The target was a tetratricopeptide repeat protein from Bradyrhizobium, possibly a single domain of it, with this sequence: MAHTGGEAGYVEAQYMLGLLHLDQKSGVGNAQAASSWMTKAARAGHAAAQFQLAVMYCTGYGVRLDLAEGVNWYEAAAEQGHTVAQYNLAVMLGRGQGREADVTKATEWFQRAAERGVAEAQVALGDALMSGRGTARDRDAAINSYQYAARQRNEGAVRRLQSIGATREETFTLET

The starting design was a minibinder of 64 residues: MSEFSDEQKKELKDEINRIVKLYKELKRKIRETDDPEEIEKLKNQISKIMQKLVEYFEKYEASQ

Predicted structure:
Amino acid sequence: MAHTGGEAGYVEAQYMLGLLHLDQKSGVGNAQAASSWMTKAARAGHAAAQFQLAVMYCTGYGVRLDLAEGVNWYEAAAEQGHTVAQYNLAVMLGRGQGREADVTKATEWFQRAAERGVAEAQVALGDALMSGRGTARDRDAAINSYQYAARQRNEGAVRRLQSIGATREETFTLET
Amino acid sequence: MSEFSDEQKKELKDEINRIVKLYKELKRKIRETDDPEEIEKLKNQISKIMQKLVEYFEKYEASQ
């Protein structure tokens, strides 16, 4: 019974070669080679490579700038649980970058990234809950989401809690 | 036609996997040490195995 662990290692090596070519200090960096290796790994389902390829399309590094490709690759990585991709996808969907705006889907992705501890997503989810954008308005849930981000020392969350008067019943003095 | 046998292709994949495993271990050791001389040695080892990885991938790609 053939052990196929070699396929995962092969795809990981493609990602490593992509990273090598992205590293400007490596002495071998080549943006086109980086995108070539990242594309191979991304098509094989490697979530971190999908994320990196999305960044490259959104910045035009090693590929022609293409926000539609960027959002599609962020979505592939996000569906695999890549938390930064979930947040970046949510931002792009909320702004209509590379795809028609969809604030309901954006808020859903912010929630998934927030559950994974992404402070910026916790703030964005709080904002959505305060305004009812892409979700039902819920001030108590918004405060809770801001508090998670504030515990991570996110300044935006602290300012939001202060502006809505939620600081008197909760301490901003962090224990961790 | 100088094609690689199935056994030779498997050996190339096994070497690639060994290099990937070693790379991850060396990166971990760099994160865990503060000694600049040890960091330099680990970085040199990484450079050598990355050169081998490029070489093995060229051979493997040619065998497809």

The site lay on a largely helical part of the target. Its nonpolar and aromatic side chains were Tyr10, Ala13, Met16, Leu17, Leu20 and Trp37. Alongside them were Gly5 in a loop, the helical Gly6 and Gly9, and the polar or charged Glu7, Glu12, Gln14 and Lys40. Every structure and binding effect we will look at was predicted by computer, and none was measured in a laboratory.

We began with V20F, in the binder's first helix. The starting design, our running best for now, could not be placed reliably on the target, so Val20 had no known partners. Predicted affinity fell. The candidate had no dependable placement either, leaving no contacts to explain why the larger ring did worse.

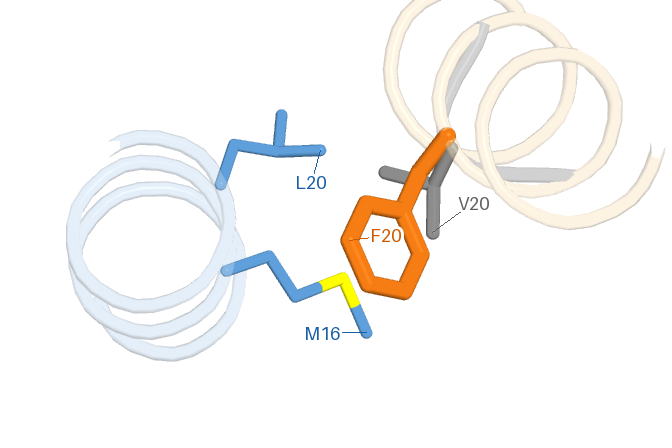
V20F near the target's Met16 and Leu20, with the old binder laid onto the new pose, the old side chain in gray, the new one in orange and target residues in blue. Dashes in these pictures mark polar contacts in a single prediction; the text goes by what most predictions agree on, which may be fewer bonds.

I19L altered the neighboring position, where Ile19 likewise had no established contacts. This candidate scored below the running best. Leucine keeps the size and oily character of isoleucine while moving its branch point, but with the complex still uncertain, the cause stayed unclear.

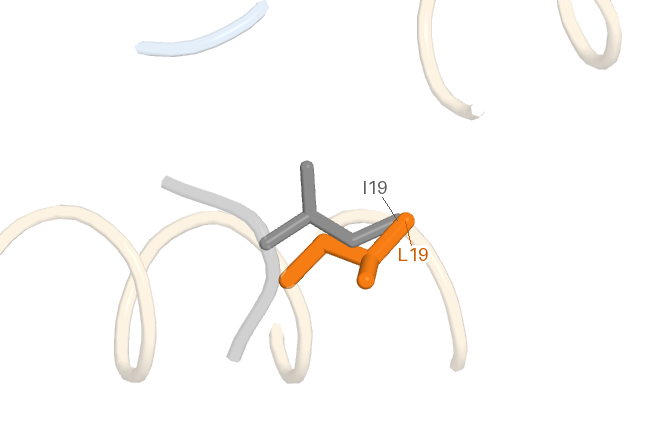
I19L in close-up, with no target residue near enough to be drawn.

In the second helix, E61L replaced an acidic side chain with a nonpolar one. What Glu61 touched was unknown at this stage. The edit lowered predicted affinity, and no trustworthy arrangement emerged to show whether the missing charge was responsible.

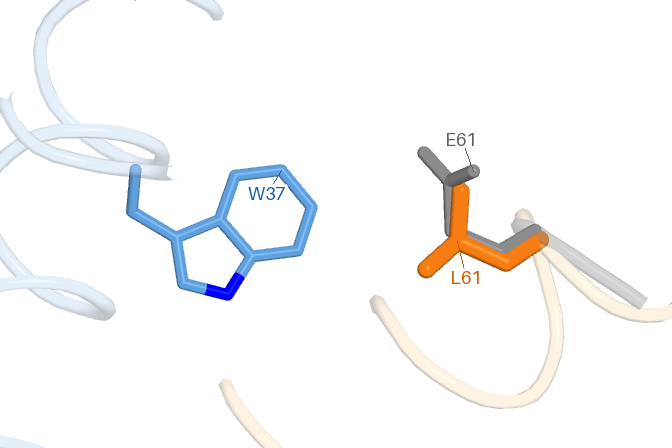
E61L beside the target's Trp37, with the old binder laid onto the new pose.

V20A cut the binder's Val20, still without assigned partners, down to a methyl side chain. Predicted affinity fell, and the placement remained unsettled. With both a larger and a smaller residue doing worse, valine seemed a reasonable size here.

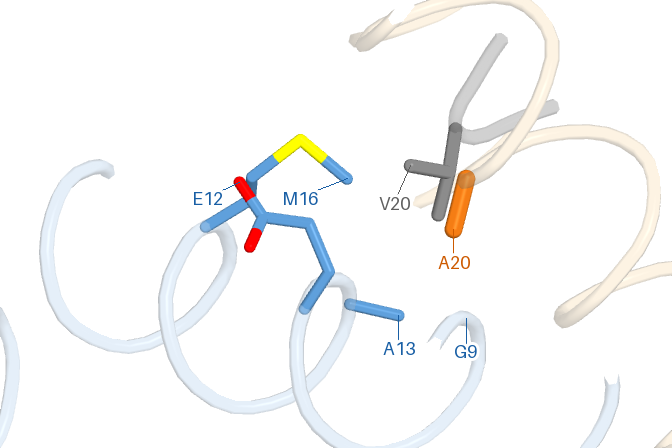
V20A with the target's Gly9, Glu12, Ala13 and Met16.

N17F put an aromatic ring in place of Asn17, a first-helix residue whose contacts were also undetermined. The candidate scored about level with the running best. It too lacked a reliable position on the target, so the tie said little about asparagine's role, and we kept the starting design.

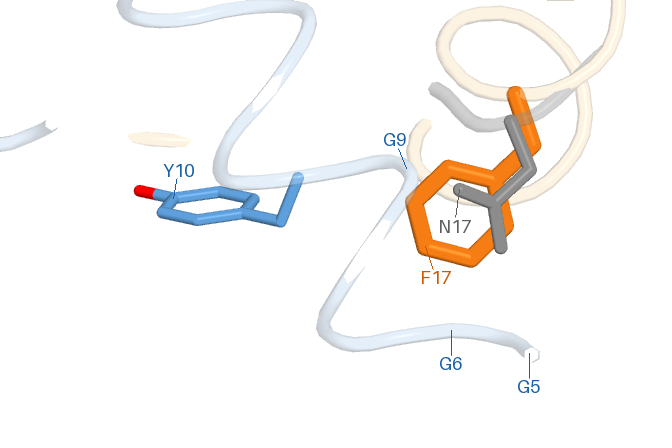
N17F with the target's Gly5, Gly6, Gly9 and Tyr10.

F57A removed the ring of Phe57 in the second helix, another residue with no known partners. Predicted affinity rose sharply, and this candidate became the running best. The binder now had a well-defined position, in which Ala57 only grazed the target's Tyr10, Leu17 and Trp37. Such light contact could hardly account for the gain. More likely, phenylalanine had been too bulky for the space among those residues, and removing it let the rest of the binder settle against the target.

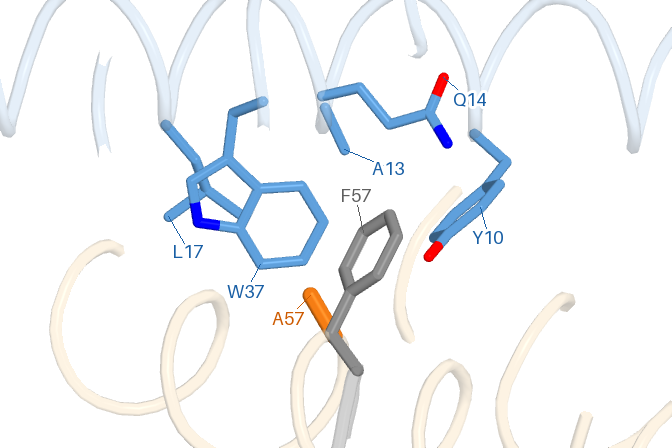
F57A with the target's Tyr10, Ala13, Gln14, Leu17 and Trp37.

On that background, L53V shortened a residue one helical turn away. The binder's Leu53 had rested against the target's Ala13, Met16 and Leu17. This candidate scored far below the running best, and its placement became uncertain. Valine is also nonpolar, but it probably could not reach far enough to fill the same space.

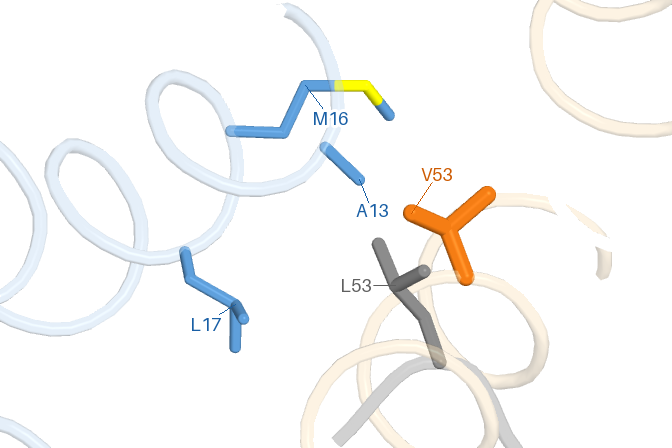
L53V with the target's Ala13, Met16 and Leu17.

E61F returned to the binder's Glu61, which could now be seen hydrogen bonding to the target's Tyr10 and lying against Tyr10, Trp37 and Lys40. Predicted affinity fell steeply, and the complex lost its definition. A phenyl ring might seem a good partner for aromatic neighbors, but it cannot replace that hydrogen bond or complement a nearby lysine's charge, which plausibly explained the loss.

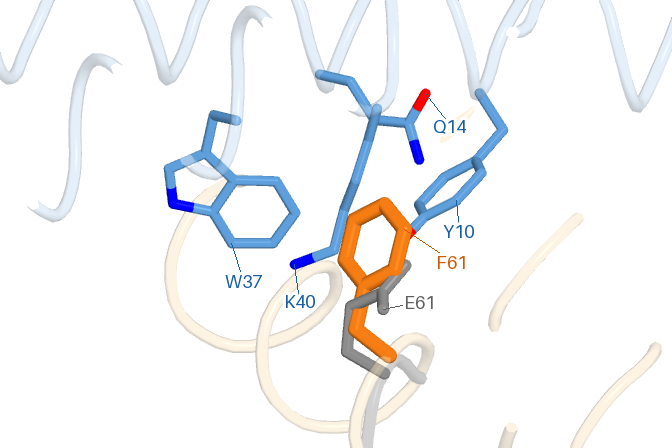
E61F laid onto the earlier design's pose, with the target's Tyr10, Gln14, Trp37 and Lys40.

L53N swapped the leucine facing the target's Ala13, Met16 and Leu17 for a polar residue of similar size. The result was a large fall in predicted affinity, with no credible binding arrangement. An amide buried among these side chains would give up water and find few hydrogen-bond partners in return, a likely source of the penalty.

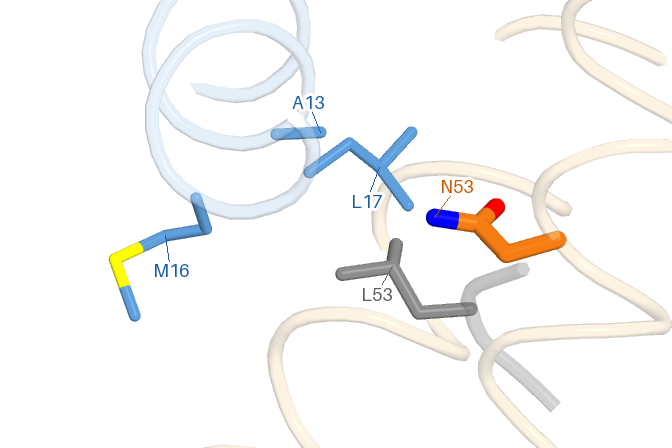
L53N with the target's Ala13, Met16 and Leu17.

E61Y offered a ring with a hydroxyl where the binder's Glu61 had hydrogen bonded to the target's Tyr10 and touched Trp37 and Lys40. It scored far below the running best and could not be placed with confidence. The ability to hydrogen bond was evidently not enough. Taken with leucine and phenylalanine, tyrosine suggested that this position needed glutamate's negative charge, its slim and flexible shape, or both.

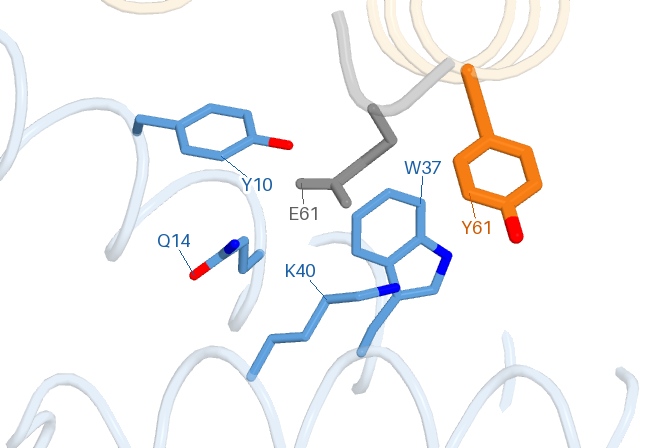
E61Y laid onto the earlier design's pose, with the target's Tyr10, Gln14, Trp37 and Lys40.

Back in the first helix, Y23H changed a tyrosine that leaned on the target's Met16. Predicted affinity rose, and the edit joined F57A in the running best. His23 still lay against Met16, while the binder's Lys24 lost its contact with the target's Glu12. The smaller ring may have fitted more comfortably beside the methionine, though the contacts themselves did not explain the gain.

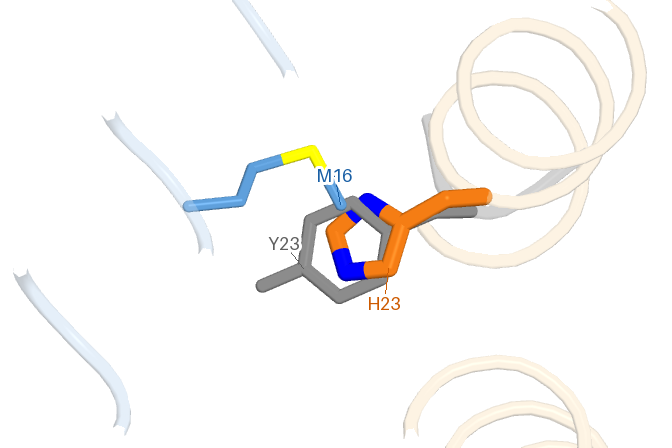
Y23H next to the target's Met16.

L53N was then tried with His23 in place, again removing the leucine that sat against the target's Ala13, Met16 and Leu17. The candidate scored far below the new running best, and its position on the target was unresolved. Seeing this on both backgrounds strengthened the inference that this patch disfavored a polar side chain.

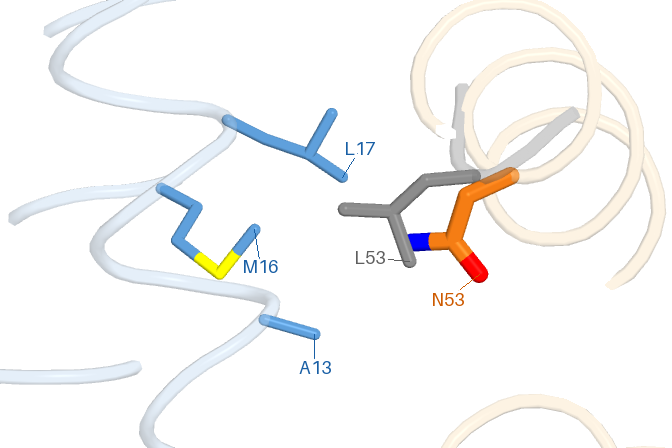
L53N laid onto the earlier design's pose, with the target's Ala13, Met16 and Leu17.

L53W introduced the largest aromatic side chain at the same spot, in place of leucine's contacts with the target's Ala13, Met16 and Leu17. Down went predicted affinity, by a wide margin, and no stable placement was found. Tryptophan probably crowded the interface. Since shorter, polar and bulkier replacements had all done much worse, the patch appeared to select for both leucine's shape and its nonpolar character.

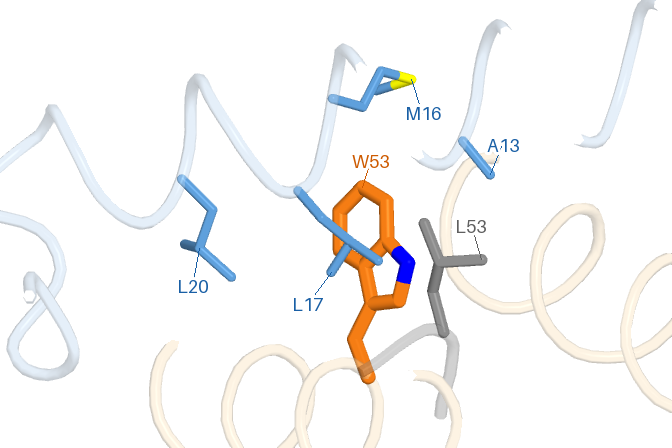
L53W with the target's Ala13, Met16, Leu17 and Leu20.

Y60E placed an acid near the end of the second helix, where the binder's Tyr60 had lain against the target's Tyr10. Predicted affinity dropped heavily, and the binder's location became doubtful. Glutamate lacks the broad, flat surface of a ring, so it likely left Tyr10 poorly covered.

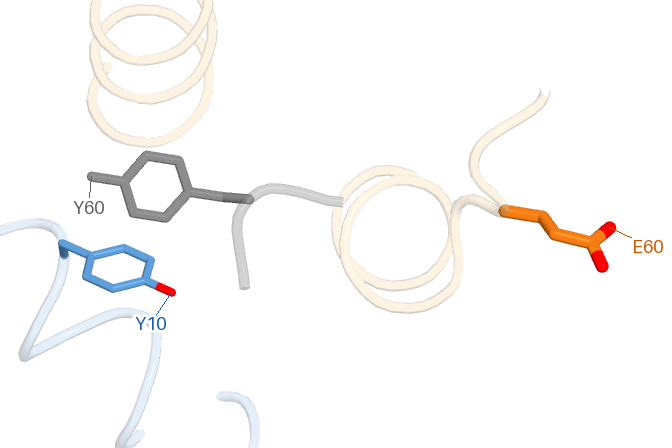
Y60E beside the target's Tyr10.

V20Y revisited the binder's Val20, now known to nestle against the target's Glu12, Ala13 and Met16. This candidate scored far below the running best, with no reliable complex to inspect. The two helices presumably approached too closely here to admit a ring. That reading fitted the earlier result with phenylalanine, while alanine may have left the space underfilled.

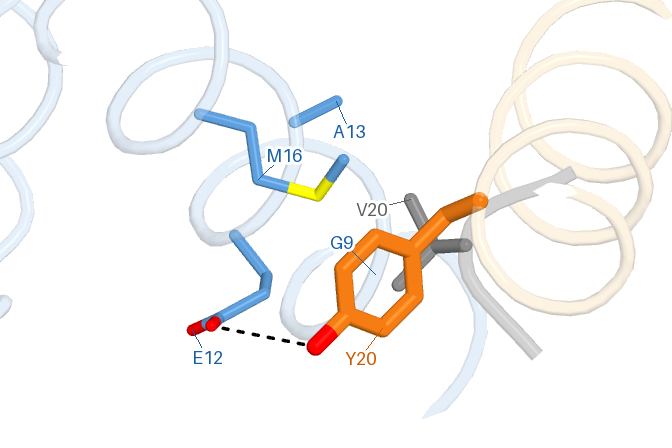
V20Y with the target's Gly9, Glu12, Ala13 and Met16.

K13R exchanged one positive side chain for another in the first helix, where Lys13 formed a salt bridge with the target's Glu7. Predicted affinity was essentially unchanged, and the running best stood. Arg13 made no lasting contact with the target, although the binder's Lys24 regained its contact with Glu12. Either these changes offset each other or the salt bridge had contributed little.

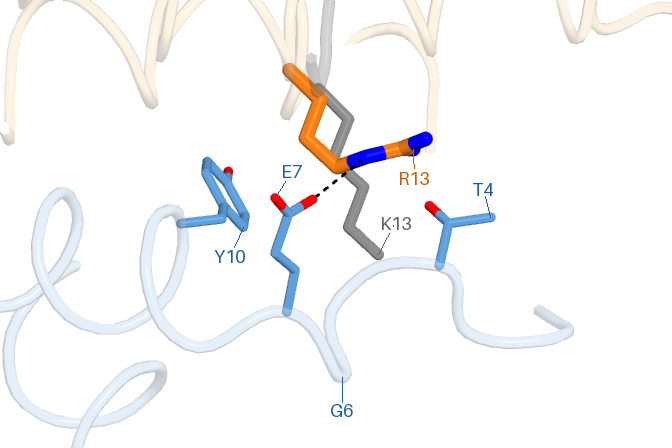
K13R with the target's Thr4, Gly6, Glu7 and Tyr10.

K13Q removed the charge from the same lysine, the partner of the target's Glu7. The candidate scored about the same as the running best, so Lys13 stayed. Gln13 touched the target's Gly6, and the binder's Asn17 lost contact with Gly9. Both replacements had given up the salt bridge without a clear cost, suggesting that it was dispensable, as ion pairs exposed to water often are.

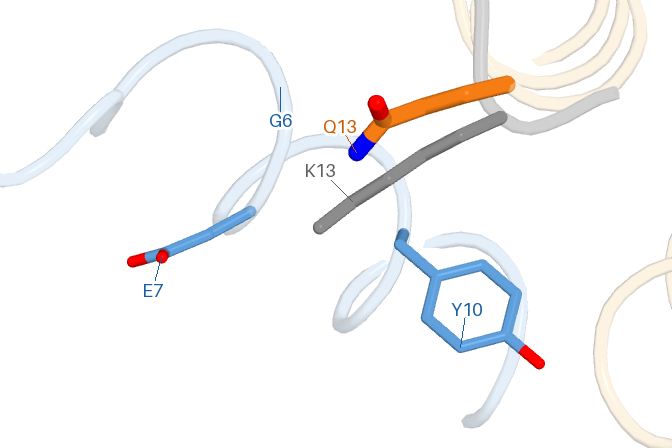
K13Q with the target's Gly6, Glu7 and Tyr10.

A57V added two methyl groups to the binder's Ala57, whose steady partner in the running best was the target's Trp37. Predicted affinity rose, and the edit was kept. Val57 fitted snugly against Tyr10, Leu17 and Trp37. Elsewhere, the binder's Lys13 gained contact with Tyr10, and Glu61 traded simple packing against Lys40 for a salt bridge with it. Valine probably filled the room that alanine had left, without the crowding caused by phenylalanine.

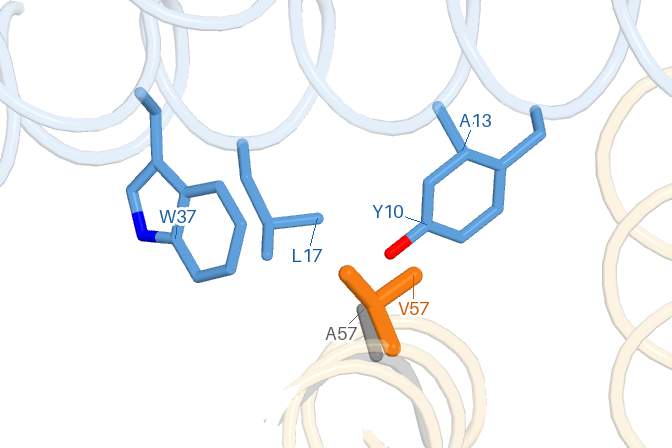
A57V with the target's Tyr10, Ala13, Leu17 and Trp37.

That candidate was the best overall. Its net edits from the start were Y23H/F57V, its predicted affinity was far higher, and its interface was modelled with confidence. Its sequence was: MSEFSDEQKKELKDEINRIVKLHKELKRKIRETDDPEEIEKLKNQISKIMQKLVEYVEKYEASQ

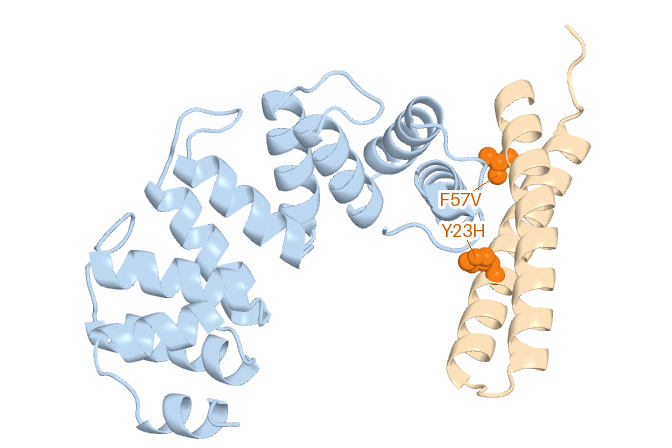
The whole final complex, with the target in pale blue, the binder in pale orange and the side chains that differ from the start as orange spheres.

So what did this target want from a binder? The predictions favored a closely fitted nonpolar center: leucine at binder position 53 against the target's Ala13, Met16 and Leu17, valine at 57 among Tyr10, Leu17 and Trp37, and valine at 20 against Glu12, Ala13 and Met16. Large aromatic rings were disfavored at all three positions, as were a shorter or polar residue at 53 and, on weaker evidence, alanine at 20.

Around that center, the predictions favored tyrosine over glutamate at binder position 60, beside the target's Tyr10, and histidine over tyrosine at 23, beside Met16. At 61 they favored glutamate over nonpolar or aromatic replacements, and in the final model it hydrogen bonded to Tyr10 and Gln14 and paired with Lys40. Position 13 accepted lysine, arginine or glutamine about equally.

The binder's Ile16, Lys24, Met50 and Val54 also touched the target but were never edited. Asn17 hydrogen bonded to the backbone of the target's Gly6 and Tyr10, but was varied only while the complex was uncertain, so the needs of these positions remained open. Above all, the predictions favored side chains sized to the space available, and the largest gain came from taking a bulky one away.